Substitutions in a minibinder against a Tremellales stress-response A/B barrel protein

The target was a stress-response A/B barrel domain-containing protein from Tremellales, possibly a single domain of it.

Target sequence: MTIYHVVSFSTADATSLAEITKGLRALKTTCVKPDGKPYIKSLHGGSQTSKEGRDHGMQVAFILEFENDEDLQYYLFTDEVHDQFKTKAGKEYQATGVVVLDFEDGVYPS

Starting binder: GLSNNEVFSLRLDAIEAVVNTADPDVAMREYRAVSRGIALYGASPEVRARLRRVRDKVSIRYRAKKKKEGYVDG

A model of the two together, with the target as the first chain:
């Protein structure tokens, strides 16, 4: 079942925002399974432009698509490239806020 | 000889035995090694479920330690 991983960031300044954006976008090609194959099915994102006052300070958002939950779990907990990104996000990219939502396509509250 | 599932199970046993006392970086490294092996060779549903439970235990202290170092989930 298709899983979507939605993540947004806020950062200290425009340079930090550009760096975290570049870092996250690179993961689509650098995150690979042990056989060397990429497993993030799609990655879309962009600058936050909502004018309704409900952005909570987030500045950029991304939607990552995984074929299944096992691939999402590999990304979250096993992938060392992604692990290095998470360390860089706080130290080098100066992330000041993060919102993460994970959901299975088509599964809603009953 | 031991099957892959038996080897994975023994390694998960070893991790779980030290999950609350070992250096979190060491425990996570061992967890990732098992996870990579399962991703490459496959494993039974039981071993995969167990991997998830061990993941949850290892992650607690690892993320707490890494958060002090600027680690950002995402």
């Amino acid at each position: 079942m298709t899983i979507y991983h939605v993540v947004s960031f806020s950062t200290a300044d425009a340079t930090s925002l550009a760096e975290i954006t570049k870092g996250l976008r690179a993961l689509k090609t650098t995150c690979v399974k042990p056989d060397g194959k990429p497993y993030i099915k799609s990655l879309h994102g962009g600058s936050q432009t909502s004018k309704e006052g409900r952005d909570h300070g987030m500045q950029v958002a991304f939607i990552l698509e995984f074929e299944n939950d096992e691939d999402l779990q590999y990304y979250l907990f096993t992938d060392e490239v992604h692990d290095q990104f998470k360390t860089k996000a706080g130290k080098e990219y100066q992330a000041t806020g993060v919102v993460v939502l994970d959901f299975e396509d088509g599964v809603y509250p009953s | 000889g031991l099957s892959n599932n038996e080897v994975f199970s023994l390694r998960l046993d070893a991790i779980e035995a030290v999950v609350n006392t070992a250096d979190p970086d060491v425990a996570m490294r061992e967890y990732r090694a098992v996870s990579r092996g399962i991703a490459l060779y496959g494993a039974s549903p039981e071993v995969r479920a167990r991997l998830r439970r061990v993941r949850d235990k290892v992650s607690i202290r690892y993320r707490a330690k890494k958060k002090k170092e600027g680690y950002v989930d995402g």

All structures and binding effects described here were computed predictions, not measurements.

Mutant 1. R36P and V72A were made in the starting binder. R36, in helix 2, had rested on target P34, while V72, in the C-terminal tail, had made a backbone hydrogen bond to target K86 and packed against A89, A95 and V98. Predicted affinity fell sharply, and no reliable complex emerged. Proline may have disrupted the helix, and alanine would have filled less of the nonpolar patch.

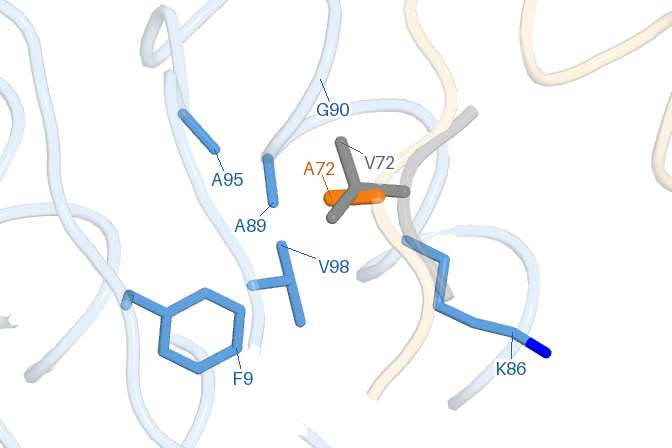
V72A near target A89, A95 and V98, with the old side chain gray, the new one orange and target residues blue. Each close-up shows one of several predicted models, with close polar atoms joined by dashes; the discussion ignores those that don't recur across predictions.

Mutant 2. L40R replaced a helix 2 leucine lying against target P34, and G74H replaced the terminal glycine, whose backbone had hydrogen-bonded to target H5 and H82. The calculation strongly disfavored the pair and could not place the binder with confidence. Charge beside the proline or crowding at the terminus could have been responsible.

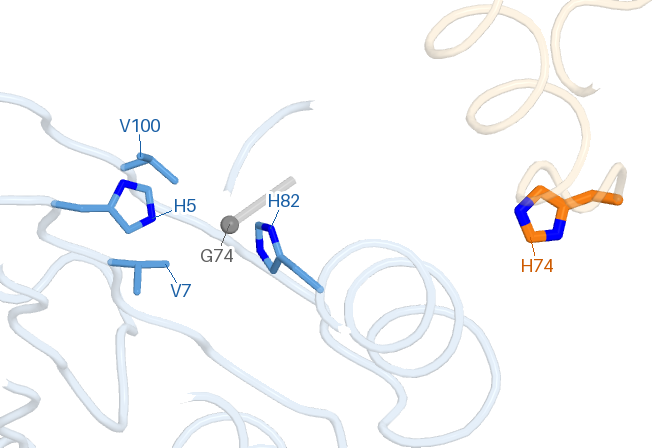
G74H overlaid on the parent's pose, near target H5, V7 and H82.

Mutant 3. L40V, Y62K, V72D and G74Y altered the contact with target P34, a hydrogen bond from helix 3 to target D83, and the tail contacts described above. This mutant was far less likely to bind, by the model, and its pose was uncertain. One plausible cost was putting aspartate, which prefers water, against a nonpolar surface.

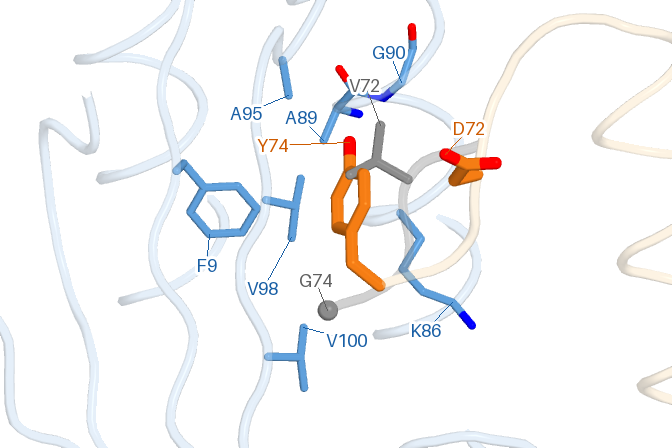
G74Y and V72D near target F9, K86, A95 and V98.

Mutant 4. R55H and S59L changed helix 3 residues that had touched target F77, with R55 also hydrogen-bonding to target Q73; G74H was added in the tail. Together they were predicted to impair binding greatly. H55 and L59 still met F77, but the Q73 bond was gone. H74 packed on target F9, K86 and V98 and kept the bond to H82 while losing that to H5. Binder Y31 also left F77, and binder R32 lost its salt bridge to target D83, suggesting that the new side chains had shifted the fit.

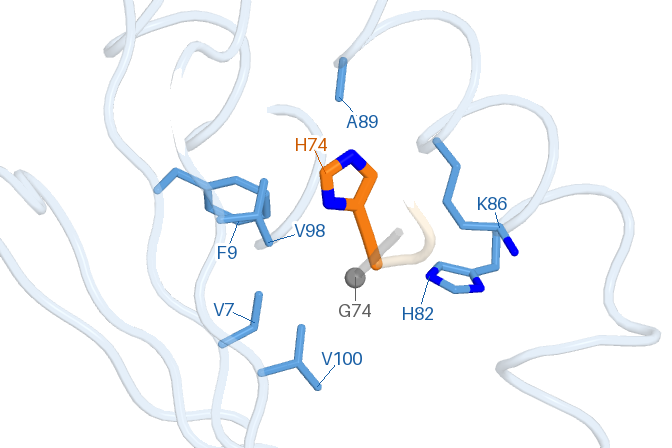
G74H among target F9, H82, K86 and V98.

Mutant 5. In helix 3, R48W removed an arginine paired with target E70, and K66Q changed a lysine that had only grazed target T87. The pair was predicted to be very harmful. W48 lay against E70, Q66 brushed target D83, and binder S59 lost contact with target F77. Tryptophan could not balance the glutamate's charge, but binder R52 took over that salt bridge, so the contacts did not fully explain the drop.

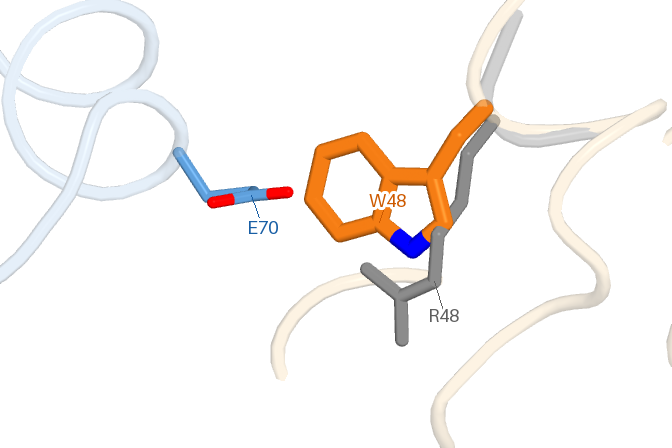
R48W beside target E70.

Mutant 6. R32L and S35T in helix 2 were combined with V72S in the tail. R32 had formed a salt bridge with target D83, hydrogen-bonded to the F77 backbone and packed on T78. S35 had also bonded to target T78. Predicted affinity fell steeply, leaving no trustworthy pose. Leucine could supply neither polar interaction of R32, and serine probably suited the nonpolar site of V72 poorly.

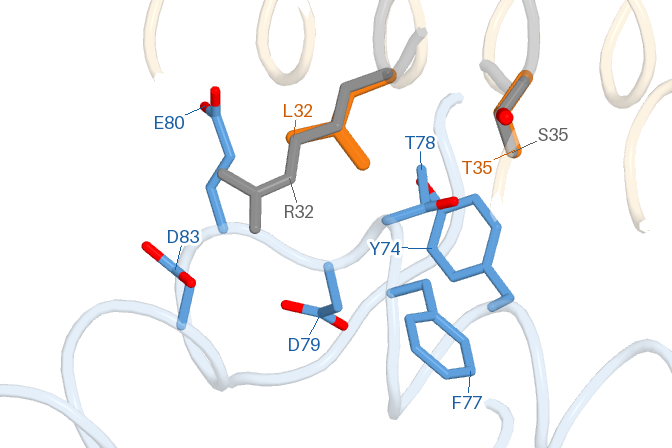
R32L and S35T overlaid on the parent's pose, near target F77, T78 and D83.

Mutant 7. R32A, R55K and G74V changed the binder's partners for target D83, Q73 and the H5/H82 pair, respectively. The calculation heavily disfavored them and found no convincing arrangement. Lysine conserved the charge at 55, but alanine removed the polar group at 32, and branched valine may have crowded the terminus.

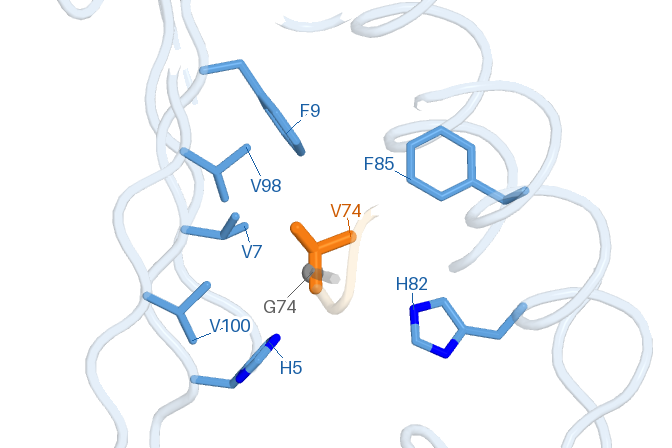
G74V near target H5, V7, F9 and H82.

Mutant 8. L2M, A39D, S59V and I60R were introduced together. A39, in helix 2, had packed on target P34 and Y74, and S59 on target F77; L2 and I60 had made no lasting contact. The set was predicted to improve binding and became the parent. D39 kept alanine's contacts and added a salt bridge to target K33, V59 lay on F77, and M2 and R60 stayed off the target. The new charge pair and a more nonpolar neighbor for the phenyl ring were both plausible contributors.

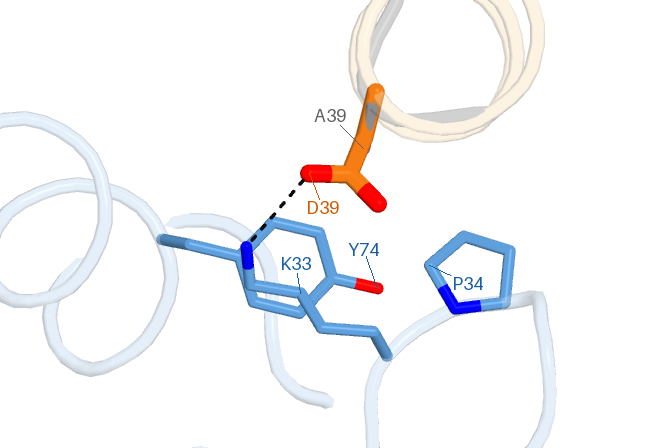
A39D beside target K33, P34 and Y74.

Mutant 9. R55M and K67R both lay in helix 3. R55 had bonded to target Q73 and leaned on F77, whereas K67 had no steady partner. Predicted affinity rose, and both substitutions were carried forward. M55 packed on Q73 and F77, and R67 remained uninvolved. Binder R52 gained a salt bridge to target D69 and contact with Q73. Methionine's flexible, nonpolar chain may have suited the ring while leaving room for R52, and the hydrogen bond from position 55 appeared dispensable.

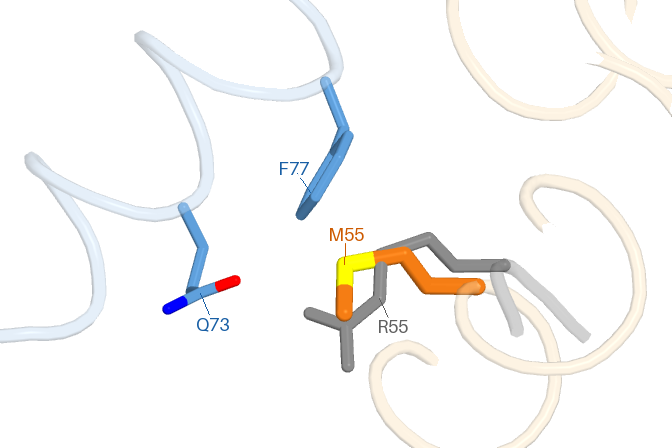
R55M against target Q73 and F77.

Mutant 10. M28I and R36M in helix 2 accompanied D73N in the tail. In the parent, M28 had touched target F77, and R36 had packed on target P34 and Y74 while pairing with E80. D73 had only skimmed target K86, V98 and V100. The model rated binding much less likely and gave no dependable pose. Methionine's inability to pair with E80 was one possible cause.

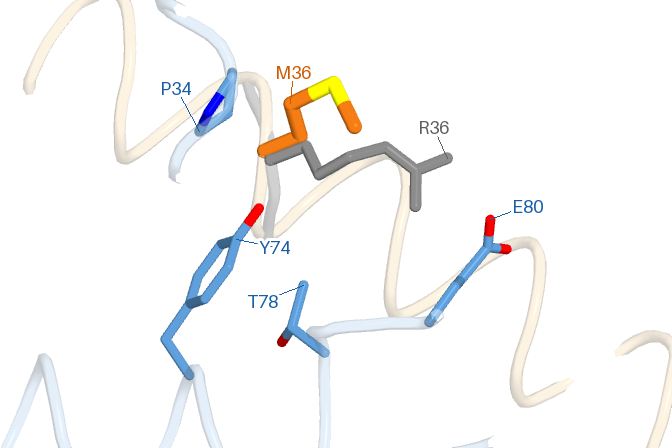
R36M overlaid on the parent's pose, near target P34, Y74 and E80.

Mutant 11. L40S shortened the side chain covering target P34, while R48Y and K66I replaced residues then only lightly touching target E70 and T87. The combination was predicted to be highly harmful, and its placement was unresolved. Serine would have covered the proline ring poorly, and losing two positive charges may have weakened attraction to the acidic target face.

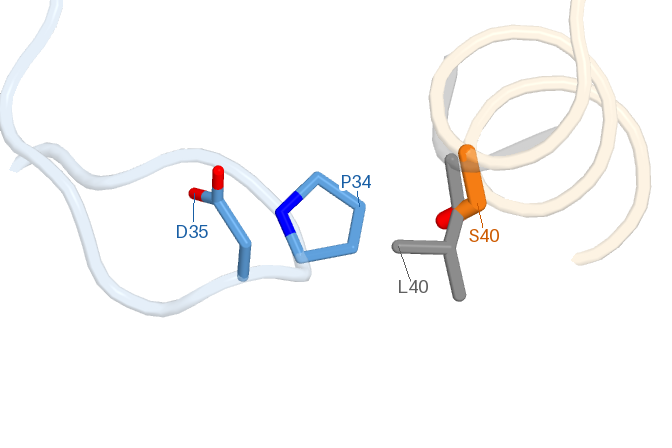
L40S overlaid on the parent's pose, near target P34 and D35.

Mutant 12. M28V changed a residue packed on target F77, and E69D shortened a residue at the end of helix 3 that had made a backbone hydrogen bond with target K91. Predicted affinity dropped markedly. V28 still reached F77, and binder V58 and Y62 joined it there, but D69 merely brushed target T87 and K91. The lost bond may have mattered, as may the weaker helix-forming tendency of both new residues.

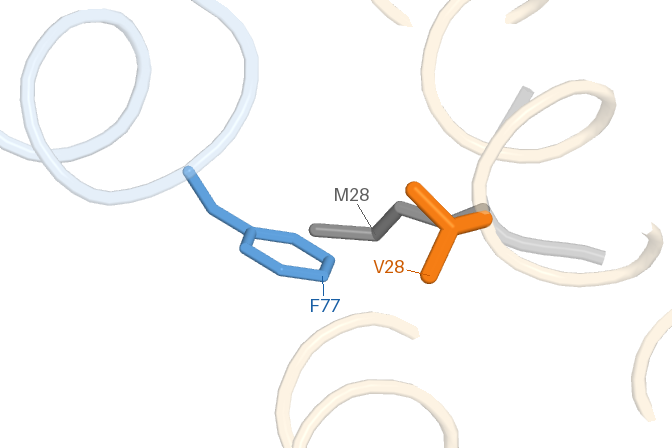
M28V beside target F77.

Mutant 13. S35Q and R36E replaced helix 2 neighbors that had hydrogen-bonded to target T78 and paired with target E80, respectively. They were strongly disfavored by the calculation, which settled on no credible complex. Glutamate would probably have repelled E80, and glutamine may have been too long for serine's place.

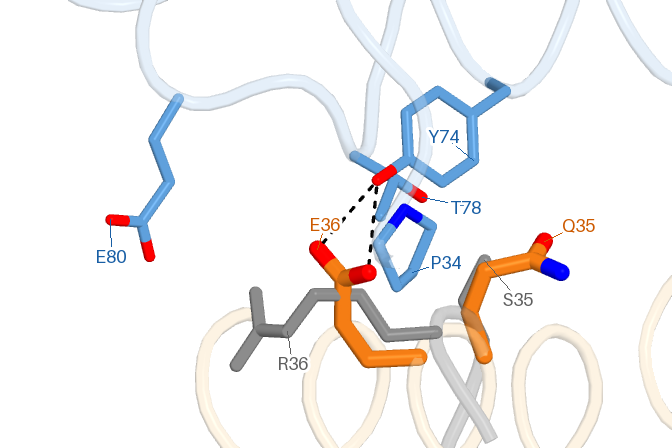
R36E and S35Q near target Y74, T78 and E80.

Mutant 14. L10E in helix 1 and N20D in the following loop changed residues without stable target contacts, and G74A added a methyl group to the residue bonded to target H5 and H82. This mutant was more likely to bind, by the model, and became the parent. A74 kept both backbone bonds and gained packing on target F9. E10 and D20 made no steady contact, while binder M28 left target F77 and M55 left target Q73. The methyl group probably filled a small space, though the distant substitutions could also have helped.

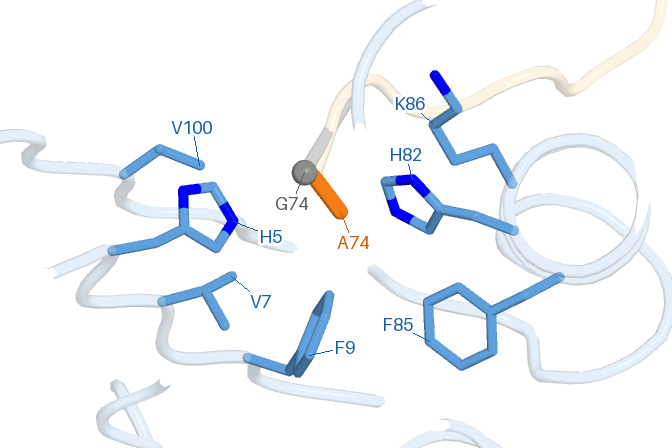
G74A among target H5, F9 and H82.

Mutant 15. S35R, D39G, R48L and Y71W altered the binder's links to target T78, K33 and E70, and a tail tyrosine that had hydrogen-bonded to target D83 and K86. They were predicted to impair binding severely. R35 paired with E70 but came close to the positive K33, while G39 and L48 lost their contacts. W71 bonded to the D83 backbone and only packed on K86, and binder Y31 slipped off target F77. The new salt bridge apparently could not offset the repulsion and the losses.

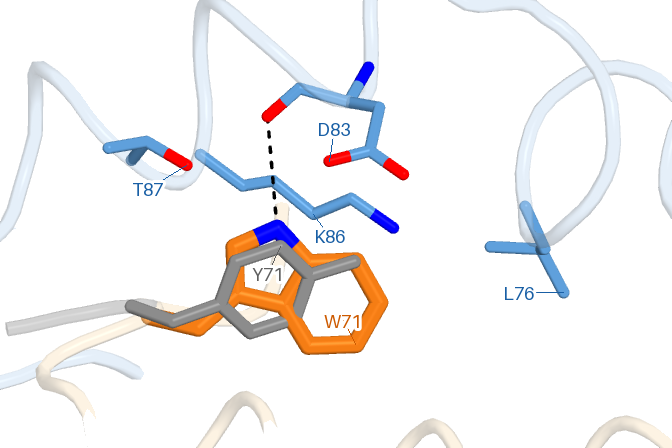
Y71W near target D83, K86 and T87.

Mutant 16. V59S and A74G restored the starting residues where the parent had packed on target F77 and F9. Predicted affinity fell. S59 still touched F77, and G74 kept its backbone bonds and added one to target Y75, but the F9 contact vanished. This suggested that nonpolar packing at one or both positions was worth more than the extra hydrogen bond.

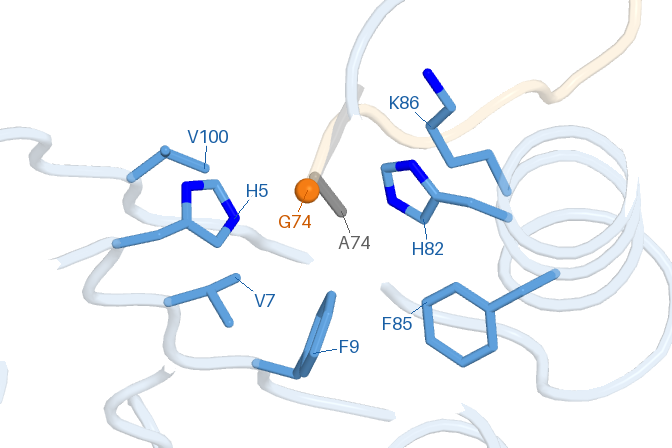
A74G near target H5, F9 and H82.

Mutant 17. R52L replaced the helix 3 arginine that had paired with target D69 and touched Q73, and A74Y enlarged the residue beside target F9. By the model, binding became far less likely, with no well-defined pose. Leucine could not maintain the salt bridge, and tyrosine was probably too large for alanine's site.

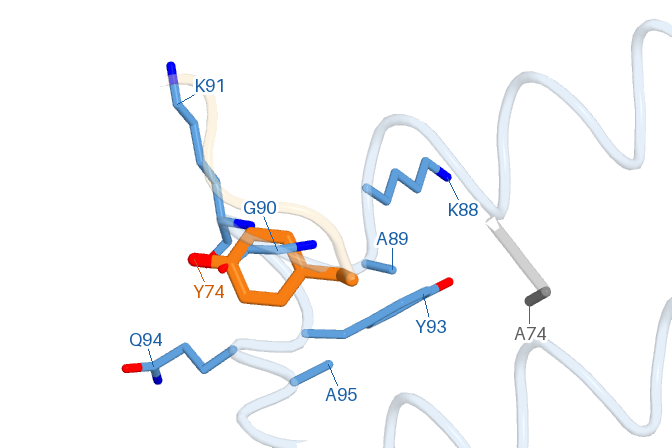
A74Y overlaid on the parent's pose, near target A89, G90, Y93 and A95.

Mutant 18. Y31A, R36W, R48H and V72W changed the binder's partners for target F77, E80, E70 and the A89/V98 patch, respectively. Predicted affinity plunged, and the binder could not be positioned reliably. Lost aromatic packing, lost charge pairs and crowding by tryptophan could each have contributed.

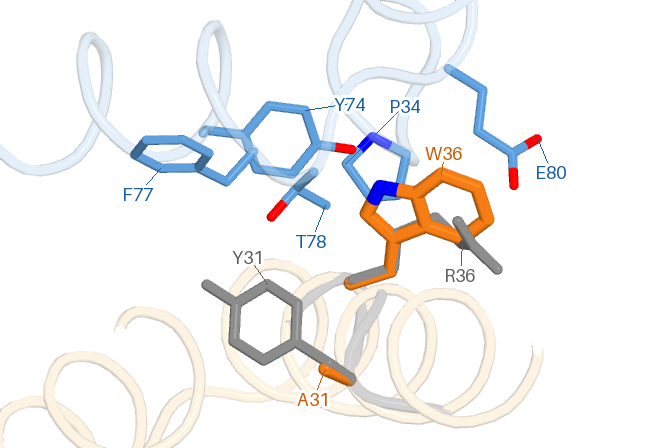
R36W and Y31A overlaid on the parent's pose, near target P34, F77 and E80.

Mutant 14 was the best design overall, with a confidently modelled interface and much better predicted binding than the start. It carried L2M, L10E, N20D, A39D, R55M, S59V, I60R, K67R and G74A.

Final binder: GMSNNEVFSERLDAIEAVVDTADPDVAMREYRAVSRGIDLYGASPEVRARLRRVMDKVVRRYRAKKRKEGYVDA

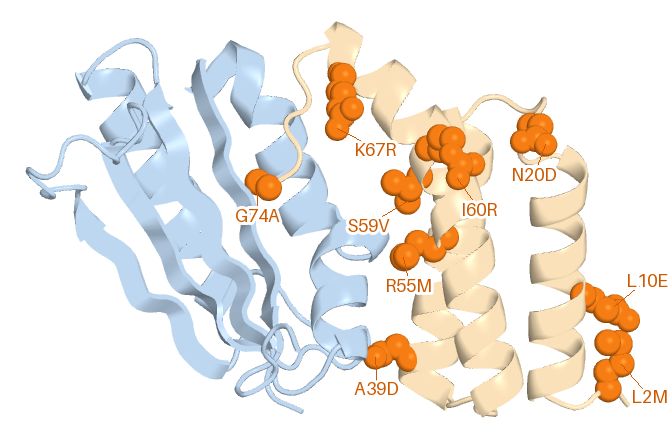
The final complex, with the target pale blue, the binder pale orange and side chains that differ from the start as orange spheres.

Since no substitution was tested alone, the preferences at individual positions remained inferences. The predictions favored aromatic or nonpolar binder residues around target F77 (Y31, M55 and V59) and leucine at 40 against target P34. Around these they favored complementary charges: binder R32, R36, R48 and R52 facing target D83, E80, E70 and D69, and binder D39 facing target K33. The best design also kept a small hydroxyl residue, S35, bonded to target T78, and tyrosines at 62 and 71 bonded to target D83.

In the binder's tail, the favored arrangement had backbone bonds from G70 to target G90, V72 to target K86, and A74 to target H5 and H82. It used a modest nonpolar side chain at 72 against target A89 and V98, and just a methyl group at 74 against target F9. The predictions argued against anything larger than alanine at 74, polar or very bulky residues at 72, removing the paired arginines, proline within helix 2, and placing like charges near target K33 or E80.